Mutations in a minibinder against a RelE/StbE family toxin

A surface that mixes hydrophobic side chains with both acids and bases poses a double problem: a binder must cover the nonpolar parts without leaving buried charges unpaired. The target, a type II toxin-antitoxin mRNA interferase of the RelE/StbE family from Cyanophyceae, presented such a surface. No binder was made or assayed; all structures and binding effects were computed.

Target sequence: MSYEIGFKPSALKEIRKLDEFTRQGIISEIELLADNPRPDGCKKLKGESNLYRIRVLGNYRVVYEIQDRKLIVTVVKVGHRRDVYR

Starting binder, 87 residues: DENVDLAKEIIEVLKQNDSLESRRALRAVKIKLPLLTVEGVTPEQAKSVMRSVKRLLENHVKTVDDEEYVRKLREKIVEIEELLASQ

The predicted pose of the binder on its target:
Amino acid sequence: MSYEIGFKPSALKEIRKLDEFTRQGIISEIELLADNPRPDGCKKLKGESNLYRIRVLGNYRVVYEIQDRKLIVTVVKVGHRRDVYR
Amino acid sequence: DENVDLAKEIIEVLKQNDSLESRRALRAVKIKLPLLTVEGVTPEQAKSVMRSVKRLLENHVKTVDDEEYVRKLREKIVEIEELLASQ
Repeated sequence: MSYEIGFKPSALKEIRKLDEFTRQGIISEIELLADNPRPDGCKKLKGESNLYRIRVLGNYRVVYEIQDRKLIVTVVKVGHRRDVYR
Repeated sequence: DENVDLAKEIIEVLKQNDSLESRRALRAVKIKLPLLTVEGVTPEQAKSVMRSVKRLLENHVKTVDDEEYVRKLREKIVEIEELLASQ
């Protein structure tokens, strides 16, 4: 059973600003979340939200929320590892 | 918006084949569609997205053996090329 992928508007703006190569790599990894929202290497972020983070292309991070009951993954933030820690 | 209209037409063509490869291509184009409409998107950024859709379709046609479906996808590839050349 596959998850639907959505984006917060701010995450779309972050993705839009990336060069084509980086954007393609990030989108490809996000596509895989539809089939497995908790891949090896994902990290559940501390706090009350059901937020997870994956690493893409070494230096980039994708933060997303999982709603298992609705089968929805929502991409919340995309950025270079320096920016995402802030 | 010509990019959005064409992407939606491509989505409708991709629905016409029920293979795993076509479902994956459909999902990939659907995920890219919001990038054509996000606030502040520039023509150059929209062109970049459409180039990635074109490459996706070019790879996809190699994975399926449905002659009419492949023909429709190749027509969309040409439409993307024409759209990119006109911008």

The binder met the target through its second helix, the following loop and its third helix. Each design was built from, and compared with, the best one so far, called the working design.

With binder Arg27 changed to Ile, predicted binding was poorer. This second-helix arginine had lain against target Ala34 and formed a salt bridge with target Asp35. The variant could not be placed reliably, possibly because isoleucine cannot pair with the acid.

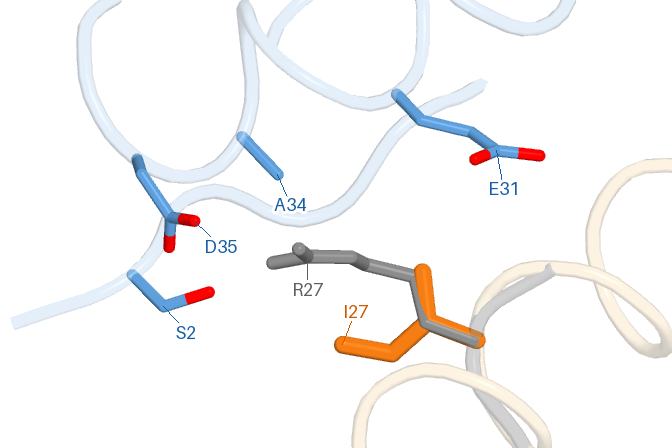
Arg27 to Ile, overlaid on the earlier pose near target Glu31, Ala34 and Asp35, with the old side chain gray, the new orange and the target blue. Only one of the repeated predictions is pictured each time, with dashes for its possible hydrogen bonds; only those that persist from model to model count as bonds in the text.

Once Glu39 to Asn was made in the binder's loop, the modelled grip was looser. The glutamate had paired with target Lys13 and made a backbone hydrogen bond to target Arg16. The variant's position was uncertain, but losing a negative charge beside these bases was a plausible cause.

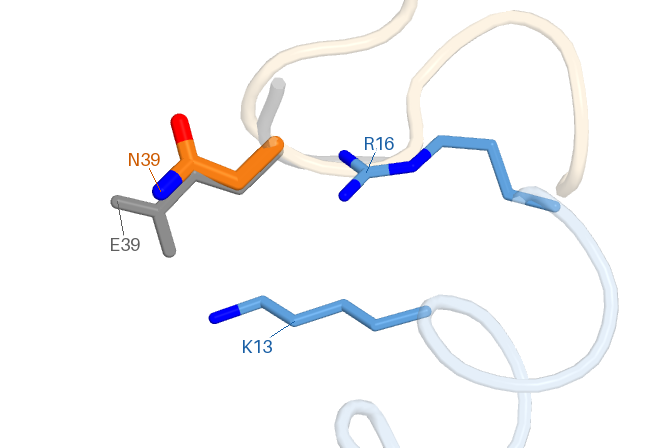
Glu39 to Asn, overlaid on the earlier pose, with target Lys13 and Arg16.

Lys32 to Tyr, in the binder's second helix, was predicted to strengthen binding greatly. The lysine had only grazed target Ile27 and Glu31, whereas the tyrosine rested against target Arg23 and Ile27, probably covering nonpolar surface more effectively. Binder Arg24 also gained a salt bridge to target Glu31, although binder Ile31 lost contact with target Ile5. This became the working design.

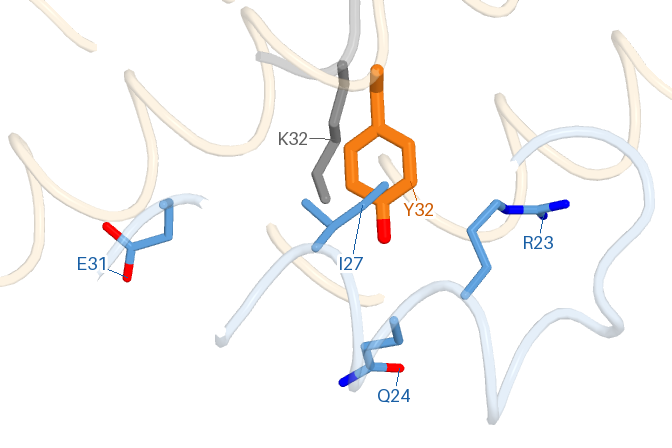
Lys32 to Tyr, with target Arg23, Gln24, Ile27 and Glu31.

For the binder carrying Asn17 to Asp, computed association was on par with the working design. Neither residue at this loop position made lasting contact with the target, and the mutation was not kept.

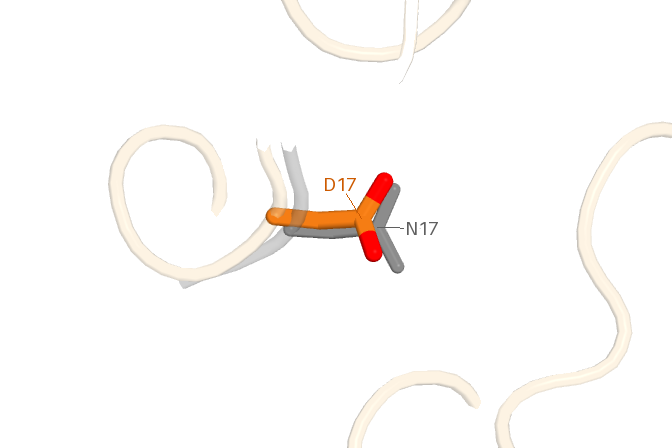
Asn17 to Asp, with no target residue close enough to show.

When binder Arg24 was changed to Tyr, predicted binding was much poorer. The second-helix arginine had contacted target Leu32 and paired with target Glu31, while the tyrosine merely brushed target Glu31 and Asp35. A neutral ring appeared less suited than a flexible cation to this acidic patch.

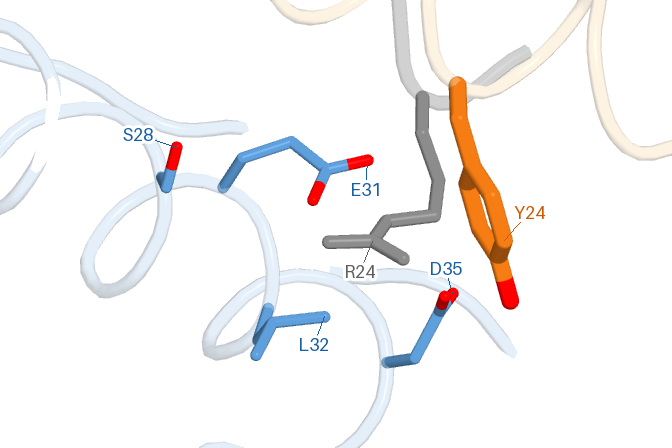
Arg24 to Tyr, with target Ser28, Glu31, Leu32 and Asp35.

With Ile31 to Tyr, Tyr32 to Phe and Ser48 to Glu combined, the binder was expected to hold far more loosely. Both new rings preserved the earlier contacts, and binder Tyr31 also reached target Ile5. In the third helix, however, Glu48 lost the serine's hydrogen bonds to target Glu20 and Arg23, and binder Arg51 lost its salt bridge to that glutamate. Repulsion between the acids may have contributed, but no mutation was isolated.

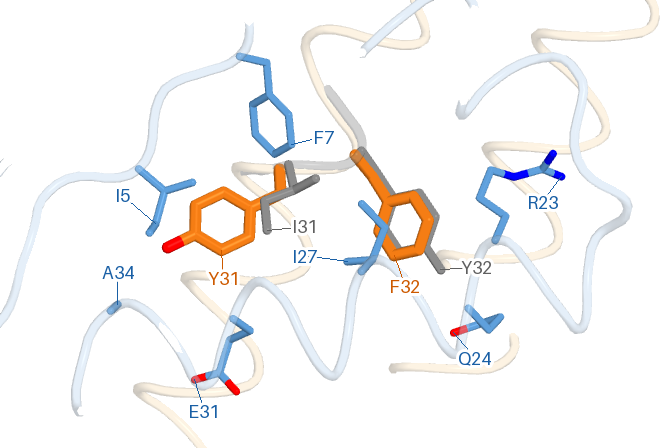
Ile31 to Tyr and Tyr32 to Phe, with target Ile5, Phe7, Arg23, Ile27 and Glu31.

Ile31 to Leu, Gln45 to Tyr and Arg51 to Pro in the binder were together predicted to weaken binding greatly. The leucine retained the hydrophobic contacts, but the tyrosine lost glutamine's hydrogen bond to target Arg16, and the proline gave up the salt bridge to target Glu20. Proline may also have distorted the third helix, although the individual effects were unresolved.

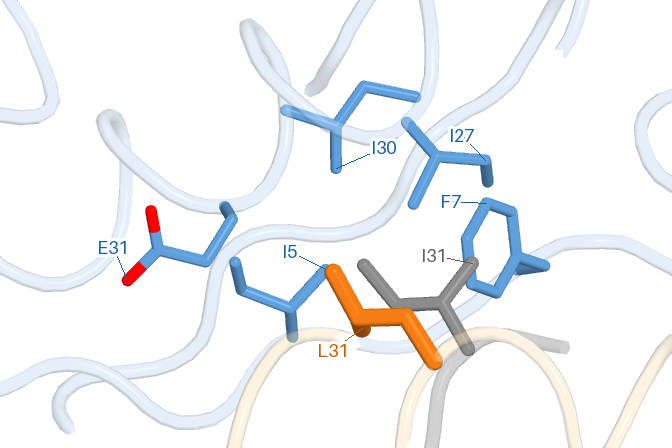
Ile31 to Leu, with target Ile5, Phe7, Ile27, Ile30 and Glu31.

For Val38 to Lys in the binder's loop, modelled association was strongly disfavored. The valine had nestled against target Leu12, Lys13 and Arg16. No dependable arrangement emerged for the variant, consistent with forcing a positive charge into a nonpolar contact flanked by bases.

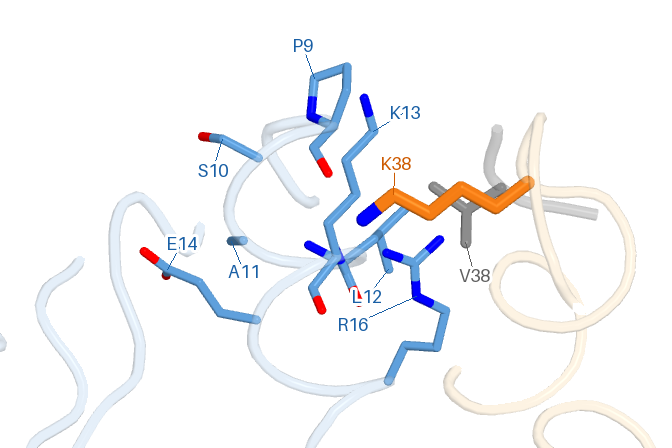
Val38 to Lys, overlaid on the earlier pose, with target Pro9, Leu12, Lys13 and Arg16.

With binder Glu39 shortened to Asp, predicted binding was comparable. The backbone hydrogen bond to target Arg16 survived, but the salt bridge to target Lys13 did not. Alongside the asparagine result, this suggested that negative charge mattered more than that particular pairing. Glutamate was retained.

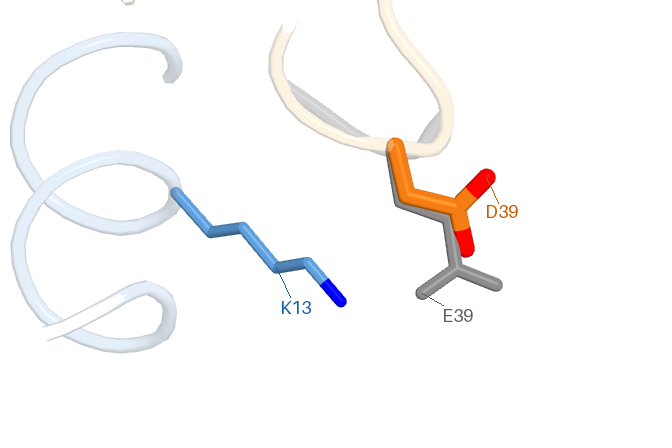
Glu39 to Asp, with target Lys13.

Once binder Glu39 was changed to Lys, the computed grip was looser. Like aspartate, lysine kept only the backbone bond to target Arg16, but it placed a like charge near target Lys13. All three substitutions thus fitted a preference for an acid here.

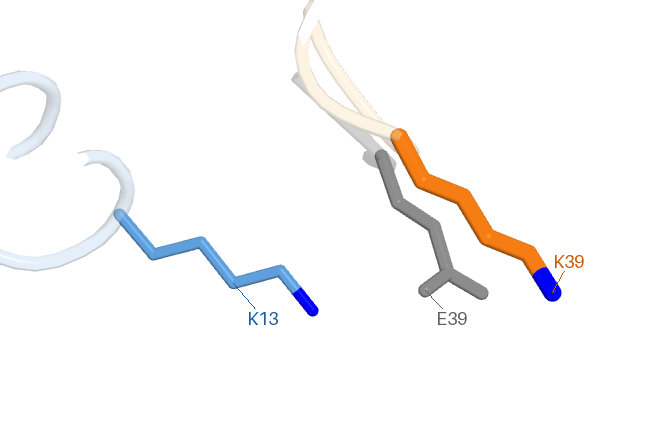
Glu39 to Lys, with target Lys13.

Asn59 to Tyr, in the binder's third helix, was predicted to leave binding essentially unchanged. The asparagine had only skimmed target Gln24, and the tyrosine found no stable partner. It was not carried forward.

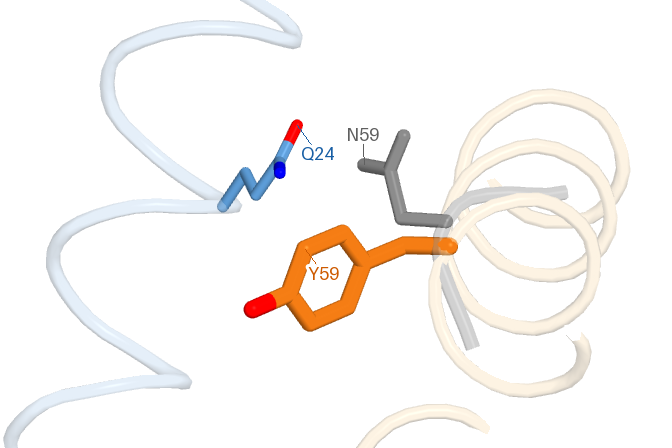
Asn59 to Tyr, with target Gln24.

For the binder carrying Val41 to Ala, computed association was favored. Both residues lay against target Arg16, but with alanine, binder Leu35 and Val38 gained backbone hydrogen bonds to that arginine, and the valine also reached target Pro9. The smaller side chain may have let the loop settle closer. This became the working design.

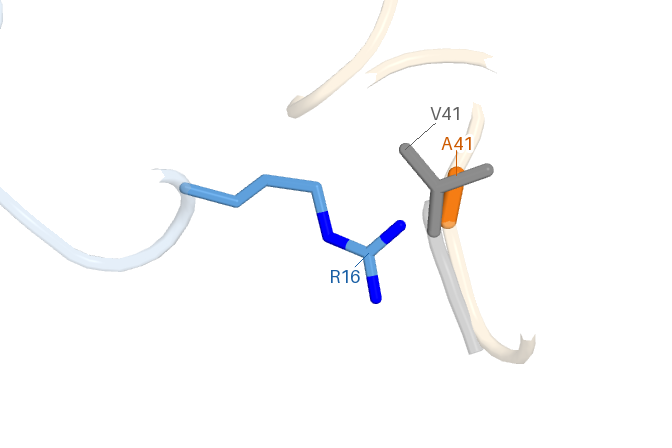
Val41 to Ala, with target Arg16.

When Arg24 to Glu, Gly40 to Ala and Ser48 to Val were introduced into the binder, predicted binding was much poorer. Binder Arg24's salt bridge to target Glu31 gave way to a marginal contact between acids, and the valine lost serine's hydrogen bonds to target Glu20 and Arg23. The loop glycine's faint contact with target Arg16 also vanished. Any of these could have contributed.

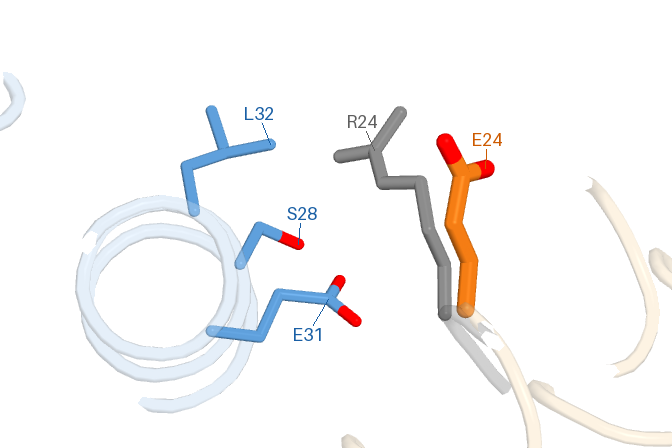
Arg24 to Glu, with target Ser28, Glu31 and Leu32.

With Glu81 to Asp in its fourth helix, the binder was expected to hold about as tightly. Neither acid engaged the target. Binder Leu35 lost side-chain contact with target Arg16, for no evident reason, and the mutation was dropped.

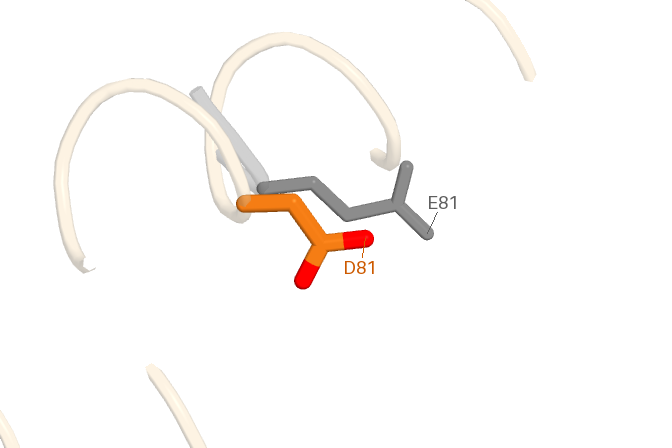
Glu81 to Asp, with no target residue close enough to show.

Arg24 to Gln, Ser48 to Arg and Val49 to Gln in the binder were jointly predicted to weaken binding greatly. The original residues had paired with target Glu31, hydrogen-bonded to target Glu20 and Arg23, and grazed target Arg23, respectively. The variant's placement was unreliable, so lost charge at binder position 24 and crowding at 48 remained only possible explanations.

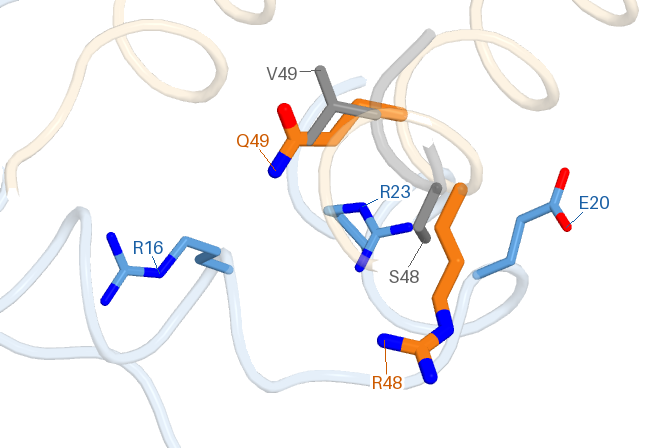
Ser48 to Arg and Val49 to Gln, with target Arg16, Glu20 and Arg23.

For the binder carrying Ile31 to Val, Tyr32 to Lys and Leu35 to Val, modelled association was strongly disfavored. These second-helix residues had collectively covered target Phe7, Leu12, Ile15, Ile27 and Ile30. No trustworthy complex was obtained, perhaps because shortening the aliphatic side chains and removing the ring left that hydrophobic surface poorly filled.

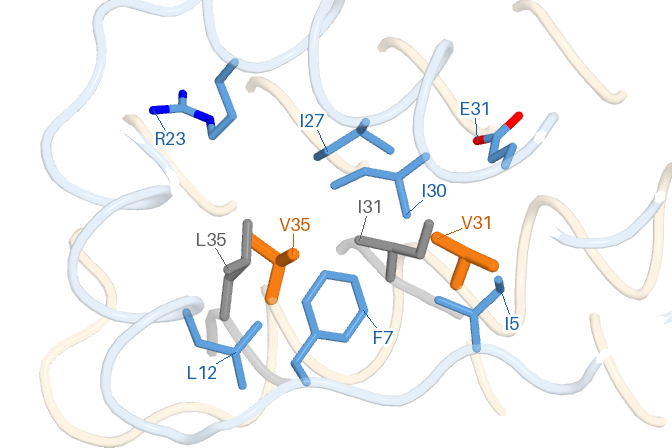
Ile31 to Val and Leu35 to Val, with target Phe7, Leu12, Ile27 and Ile30.

With Ala28 to Lys, Pro34 to Ala and Val49 to Ile in the binder, predicted binding was better. The lysine lay along target Ile27, Ser28 and Glu31, where alanine had made little contact. Binder Ala34 preserved proline's contact with target Leu12, and Ile49 reached target Arg16 where valine had grazed target Arg23. The added coverage may have offset binder Arg24 losing its salt bridge to target Glu31, but no single mutation could be credited. All three entered the working design.

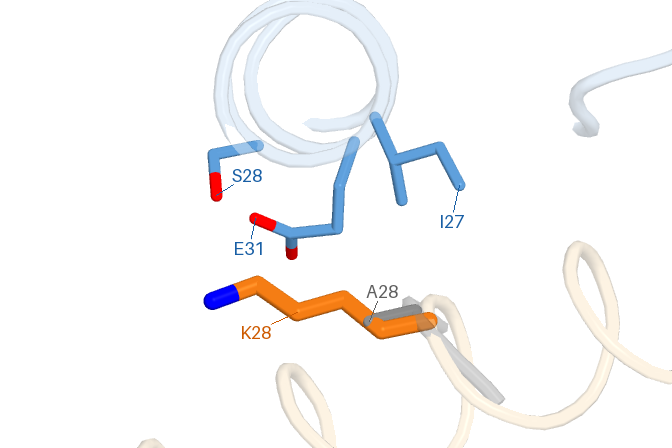
Ala28 to Lys, with target Ile27, Ser28 and Glu31.

Once Tyr32 to Pro, Ile49 to Leu and Ser52 to Lys were made in the binder, the modelled grip was far looser. The proline abandoned target Ile27, the leucine lost target Arg16, and the lysine forfeited serine's hydrogen bond to target Arg23. Binder Arg27 also lost its salt bridge to target Glu31. Disruption of the second helix by proline was plausible but not separately tested.

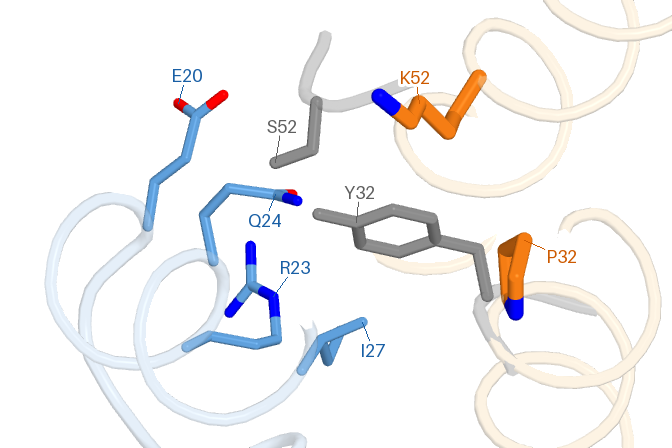
Tyr32 to Pro and Ser52 to Lys, with target Glu20, Arg23, Gln24 and Ile27.

The best design overall carried Ala28 to Lys, Lys32 to Tyr, Pro34 to Ala, Val41 to Ala and Val49 to Ile. Its interface was modelled with confidence, and it was predicted to bind far better than the starting binder.

Final binder: DENVDLAKEIIEVLKQNDSLESRRALRKVKIYLALLTVEGATPEQAKSIMRSVKRLLENHVKTVDDEEYVRKLREKIVEIEELLASQ

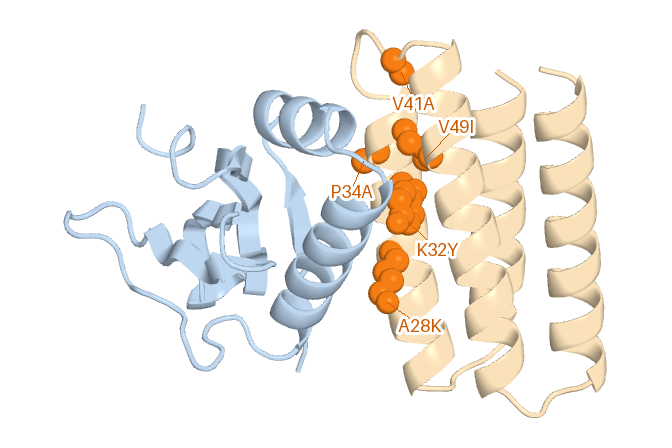
The final complex, with the target pale blue, the binder pale orange and the side chains that differ from the start as orange spheres.

The predictions favored a hydrophobic center, with binder Ile31, Tyr32, Leu35 and Val38 covering target Phe7, Leu12, Ile15 and Ile27. Around it, they favored arginines at binder positions 24 and 27 facing target Glu31 and Asp35, an acid at binder 39 near target Lys13, and a small residue at binder 41 beside target Arg16. Evidence from combined mutations alone supported binder Lys28, Ala34 and Ile49, and retaining binder Gln45, Ser48, Arg51 and Ser52 against target Arg16, Glu20 and Arg23. The models argued against lysine at binder 38 or 39, uncharged replacements at 24 or 27 and, less directly, smaller side chains in the hydrophobic center or new prolines within the contacting helices.